Exploring a nanobody's interface with a bacterial ArsR-type protein

The target, a bacterial HTH arsR-type domain-containing protein: MKAKLPTEVLDQIAERFRVLAEPTRLKILNVLLGGEHTVSELVEETGLNQANVSKHLGLLRSMNFVDRRKEGLYAYYSVSDPSVGTLCDIMCGRLEAHAEEQIALLGSSD

The starting nanobody: QVQLQESGGGLVQAGGSLRLSCAASGSISDVLVVGWYRQAPGKQREFVAISDPVGTTYAGSVKGRFTISRDNAKNTVYLQMNSLEPEDTAVYYCNVLQEMRRYWGQGTQVTVSA

In silico complex, binder last:
Amino acid sequence: MKAKLPTEVLDQIAERFRVLAEPTRLKILNVLLGGEHTVSELVEETGLNQANVSKHLGLLRSMNFVDRRKEGLYAYYSVSDPSVGTLCDIMCGRLEAHAEEQIALLGSSD
Amino acid sequence: QVQLQESGGGLVQAGGSLRLSCAASGSISDVLVVGWYRQAPGKQREFVAISDPVGTTYAGSVKGRFTISRDNAKNTVYLQMNSLEPEDTAVYYCNVLQEMRRYWGQGTQVTVSA
């Protein structure tokens, strides 16, 4: 017998996806998957302003996608949920496969 | 950081077969998206095949002739190429997608003679 996921679990899953559904937050995560960074380093890497970066890091941290550690005067952020990279890899692969299927469909008559 | 090394290329007559291998130097146990691309002289690199958790997708020019597969125990990706045609002549590159990074091999030459 298979049991469906409870509604409460679906609500939590939806909120996690909602936090990931922002291009700016994905840009920050893309940089952080290469290693931990301070806010200043993320500003340099992303070209976003500091207030914007800090706001998005707060949202990502609230969903446990990133961790923050302090060392001296600096706060370092890192990806703490390995599923973030995996989800993005799957979506990237699906985008490419879908594009190739569409090219085959459209190009066959032309 | 993952390093990829292709092998199995060579010279083959039209109608022949080759199997390309792509060995990874680092762990790809969690890699879900792998692919093959090719580049003929003077042309742009083009898509050949991709494997992801949903299935496999092939370029129209190779569909039915080429098969992508992998062996997780050997940390290796394969491209079986059957019914080869001179138009398949190219350098073939494997690719994996891991943590939002694309990793490419050095390539292996496939030459198909008439």

The site is helical, taking in target Asn30, Leu33 and a stretch from the mid-80s to just past 100. All three CDR loops of the binder touch it, as do framework residues Tyr37 and Phe47. Numbering is sequential along each chain, not an antibody scheme.

Nothing here is measured in a lab: structures and outcomes alike are computer predictions. Each candidate makes substitutions in the reference, the best binder so far, and is compared with it.

Q: What happens with valine 33 to alanine in CDR1 and leucine 97 to tyrosine in CDR3?

A: Predicted binding is much weaker. Val33 normally rests on target Gly93, and Leu97 on target Asp89 and Cys92. The candidate has no reliable placement, so neither substitution can be singled out.

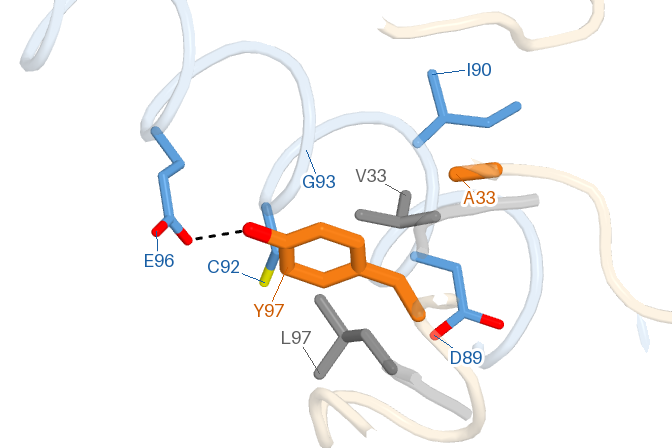
Leucine 97 to tyrosine and valine 33 to alanine near target Asp89, Cys92 and Gly93, with old side chains gray, new ones orange and target residues blue. Each close-up shows one of several predicted models, with close polar atoms joined by dashes; the text counts only contacts that most of the models share.

Q: What about valine 33 to isoleucine with threonine 57 to isoleucine in CDR2?

A: The pair is expected to reduce affinity sharply, again leaving the binding geometry uncertain. Extra bulk might crowd target Gly93, or Ala97, which Thr57 touches.

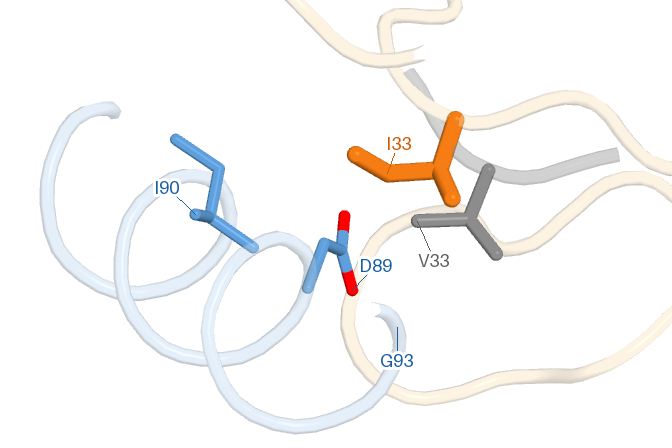
Valine 33 to isoleucine near target Asp89, Ile90 and Gly93.

Q: How do leucine 32 to proline in CDR1 and proline 53 to isoleucine in CDR2 fare?

A: Together they are predicted to boost binding, and this candidate becomes the reference. Position 32 trades target Thr86 for Asp89 while keeping Ile90. Ile53 packs against target Ile90, which the proline only grazed. Better hydrophobic contact may help, though neither change is tested alone.

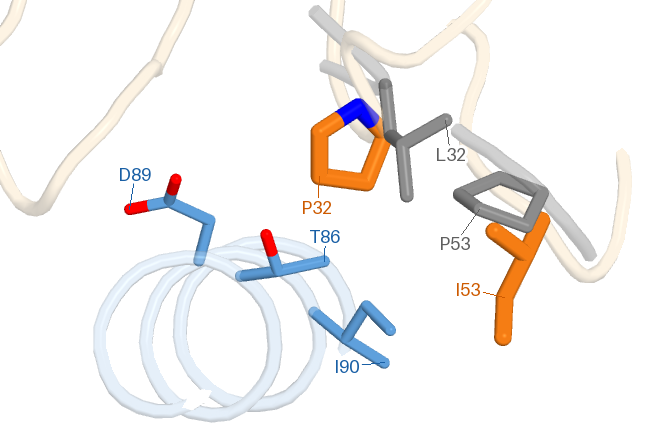
Leucine 32 to proline and proline 53 to isoleucine near target Thr86, Asp89 and Ile90.

Q: What follows from arginine 102 to phenylalanine in CDR3?

A: This is predicted to be deleterious. A salt bridge with target Glu96 gives way to packing on target Leu106, and the binder shifts. The nonpolar contact apparently cannot replace the charge pair.

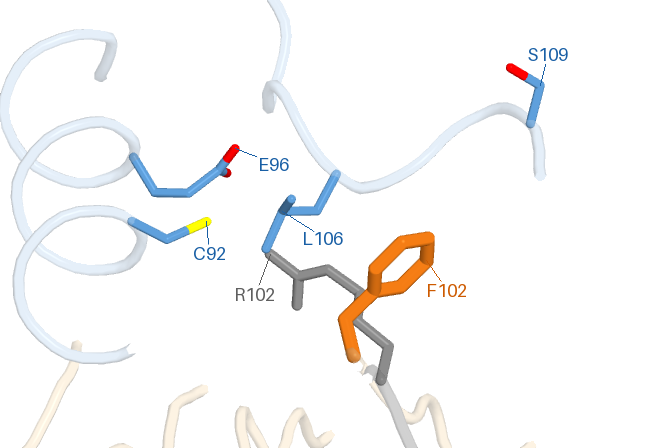
Arginine 102 to phenylalanine near target Glu96 and Leu106.

Q: And methionine 100 to valine in CDR3?

A: Predicted binding is far weaker, with no dependable model of the complex. Met100 nestles against target Asn30, Leu33 and Cys88, its backbone hydrogen-bonding to Asp89. Short, branched valine probably cannot fill that space.

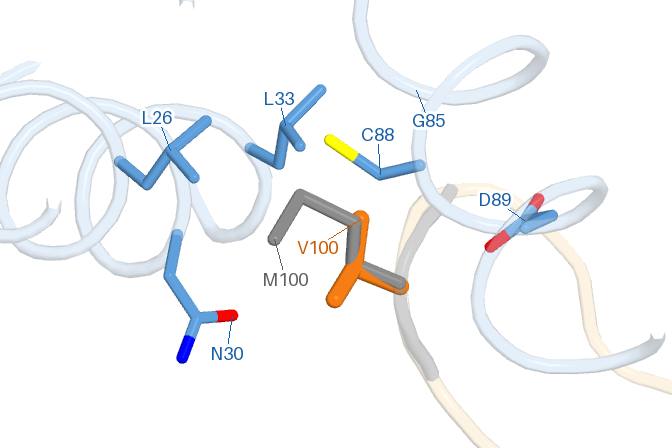
Methionine 100 to valine near target Asn30, Leu33, Cys88 and Asp89.

Q: What comes of isoleucine 53 to valine with threonine 57 to serine?

A: They are expected to reduce affinity. Val53 hardly reaches target Ile90, while Ser57 exchanges packing on target Ala97 and Glu101 for a hydrogen bond to Arg94. Each loses a methyl group, and either loss could matter.

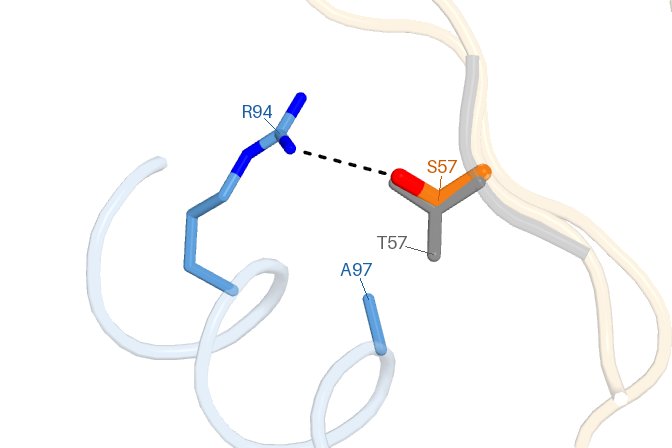
Threonine 57 to serine near target Arg94 and Ala97, with the old binder laid onto the new pose.

Q: What does proline 32 to histidine do?

A: It is predicted to be beneficial and is carried forward. His32 stays on target Ile90 but gives up Asp89, and binder Thr57 leaves target Ala97. The contacts do not explain the gain.

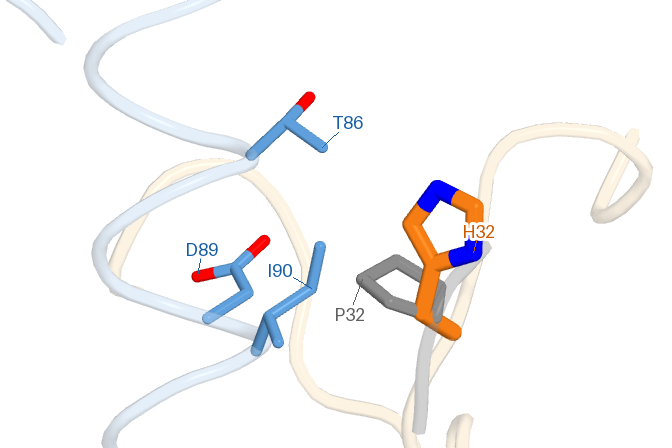
Proline 32 to histidine near target Thr86, Asp89 and Ile90.

Q: How about glutamate 99 to glutamine in CDR3?

A: The substitution is expected to enhance affinity, giving a new reference. Glu99 lay against target Leu33. Gln99 instead packs on target Gly85 and hydrogen-bonds to Thr86 and the Pro82 backbone, keeping its own backbone bond to Asp89. The amide can donate hydrogen bonds, and removing a negative charge near target Asp89 may also help.

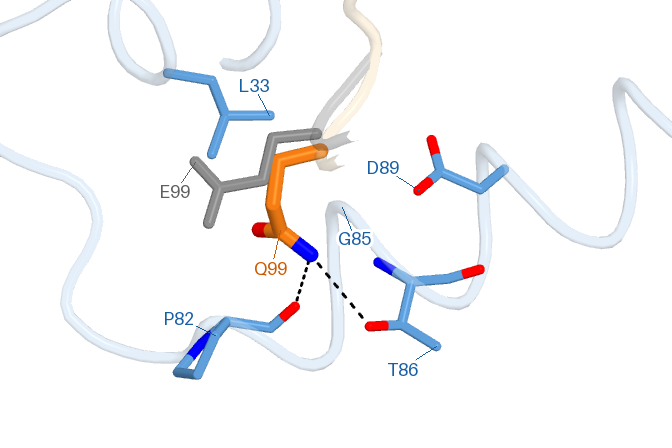
Glutamate 99 to glutamine near target Leu33, Pro82, Gly85, Thr86 and Asp89.

Q: What is the effect of arginine 102 to glutamine?

A: Predicted binding is weaker. Like phenylalanine, glutamine touches target Leu106 and forfeits the Glu96 salt bridge, suggesting that positive charge matters here.

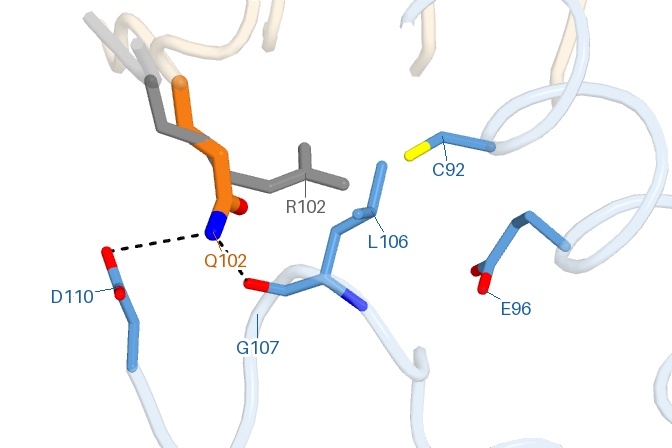
Arginine 102 to glutamine near target Glu96 and Leu106.

Q: Where does threonine 57 to aspartate lead?

A: It is predicted to diminish binding greatly. In the reference, Thr57 packs on target Glu100 and Glu101 and hydrogen-bonds to the latter. Aspartate loses these contacts and puts a negative charge beside Glu101, probably causing repulsion.

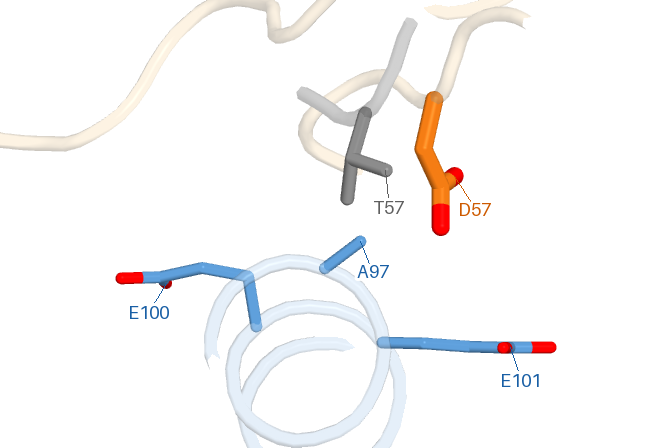
Threonine 57 to aspartate near target Ala97, Glu100 and Glu101.

Q: What about methionine 100 to leucine with arginine 102 to asparagine?

A: The combination is predicted to be deleterious. Leu100 keeps methionine's contacts apart from target Gly85, whereas Asn102 finds no lasting partner. Losing the bridge to target Glu96 could account for the result, but leucine's share is unknown.

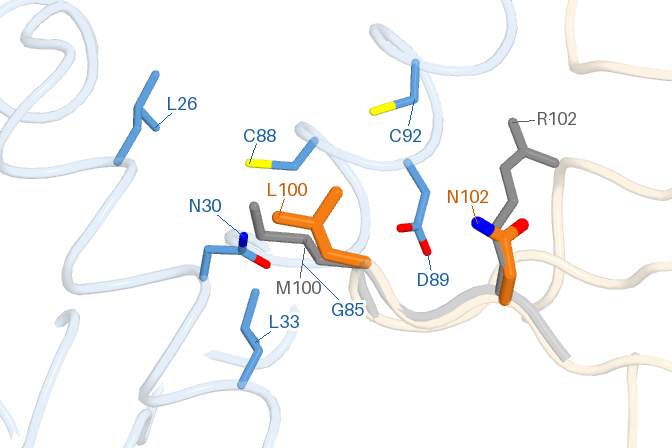
Methionine 100 to leucine and arginine 102 to asparagine, with target residues including Asn30, Leu33, Gly85 and Cys88.

Q: How does tyrosine 58 to tryptophan in CDR2 fare?

A: It is predicted to be neutral, so the reference stands. Tyrosine only brushes target Ala104 and tryptophan makes no persistent contact, suggesting a peripheral position. Binder Tyr37 also loses its hydrogen bond to target Glu96, at no evident cost.

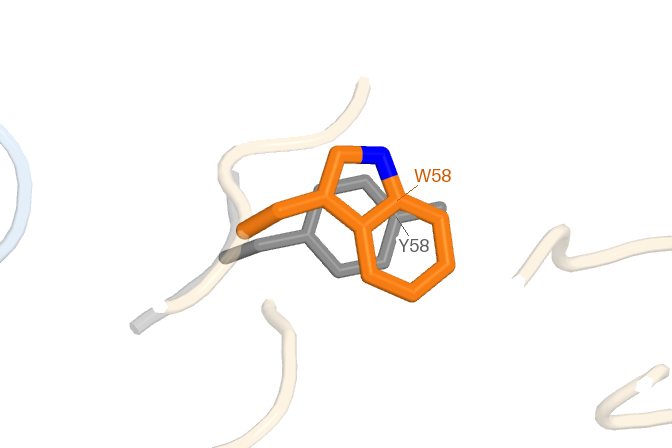
Tyrosine 58 to tryptophan, with no target residue close enough to draw.

Q: What happens with aspartate 52 to proline and isoleucine 53 to alanine, both in CDR2?

A: Predicted binding is weaker. Pro52 lies against target Gly93, Arg94 and Ala97 but cannot form aspartate's salt bridge with Arg94. Ala53 still touches target Ile90, with less hydrophobic surface to offer. Either change may be responsible.

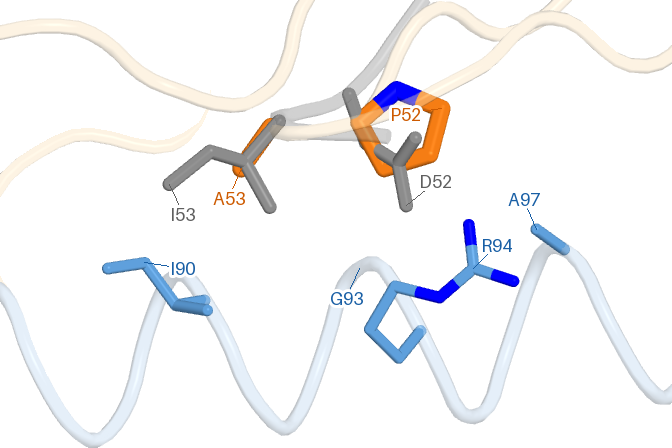
Aspartate 52 to proline and isoleucine 53 to alanine near target Ile90, Gly93, Arg94 and Ala97.

Q: And leucine 97 to lysine?

A: This is expected to reduce affinity, even though Lys97 keeps the packing on target Asp89 and Cys92 and adds a salt bridge to Glu96. Partly burying a charge may cost more than the bridge returns.

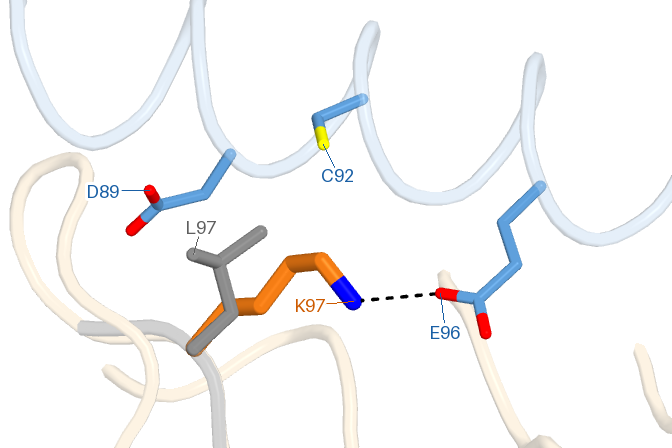
Leucine 97 to lysine near target Asp89, Cys92 and Glu96.

Q: What do aspartate 52 to tryptophan and threonine 57 to serine do?

A: They are predicted to be strongly deleterious. Trp52 packs on target Arg94 and Ala97 without a salt bridge, and Ser57 touches target Ala97 instead of Glu100 and Glu101. Two polar anchors disappear together, so their costs cannot be separated.

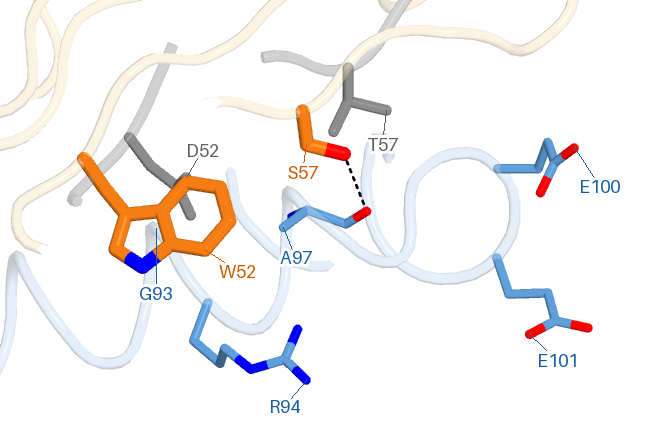
Aspartate 52 to tryptophan and threonine 57 to serine near target Arg94, Ala97, Glu100 and Glu101.

Q: What comes of leucine 97 to isoleucine with arginine 101 to histidine in CDR3?

A: Predicted binding is much weaker. Ile97 retains target Asp89 and Cys92, but His101 scarcely reaches target Asn30, where arginine hydrogen-bonded to both side chain and backbone. Those lost bonds are the likelier cause, although isoleucine's different branching may contribute.

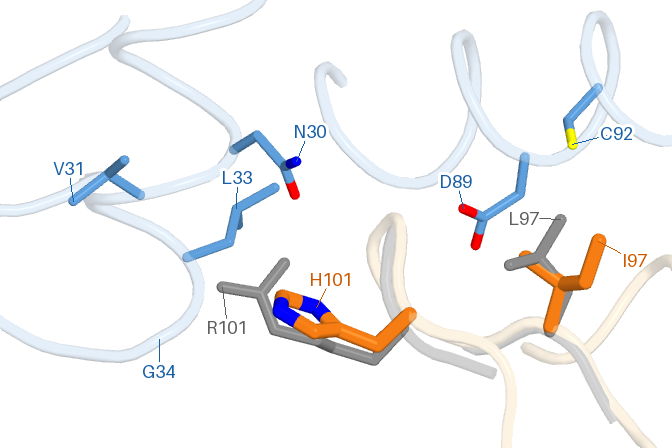
Leucine 97 to isoleucine and arginine 101 to histidine near target Asn30, Asp89 and Cys92.

The best design carries leucine 32 to histidine, proline 53 to isoleucine and glutamate 99 to glutamine. Its interface is confidently modelled, and predicted binding is much stronger than at the start.

Its sequence: QVQLQESGGGLVQAGGSLRLSCAASGSISDVHVVGWYRQAPGKQREFVAISDIVGTTYAGSVKGRFTISRDNAKNTVYLQMNSLEPEDTAVYYCNVLQQMRRYWGQGTQVTVSA

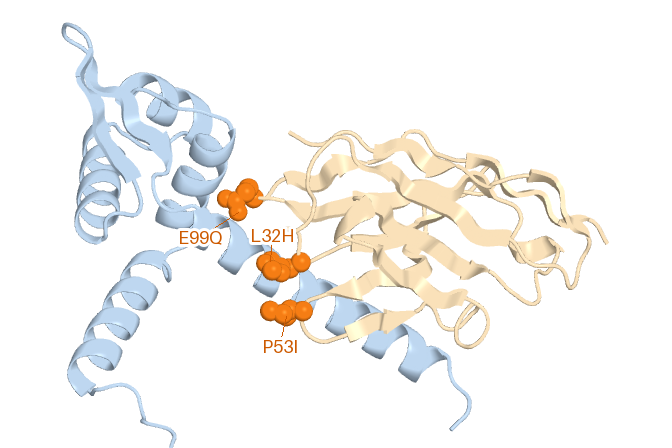
The final complex, with the target pale blue, the binder pale orange and side chains that differ from the start as orange spheres.

In CDR3, the predictions favor a neutral amide at 99 near target Pro82 and Thr86, a long nonpolar side chain at 100 against target Leu33 and Cys88, leucine at 97 over target Cys92, and arginine at 102 opposite target Glu96. They also favor histidine at 32 beside target Ile90, and threonine at 57 against target Glu101. Evidence from paired substitutions, which is less certain, supports Val33 on target Gly93, Ile53 on target Ile90, Asp52 facing target Arg94 and Arg101 reaching target Asn30.

The predictions disfavor negative charge at binder positions 57 and 99, lysine at 97, a short side chain at 100, and trading the salt bridge at 102 for nonpolar packing.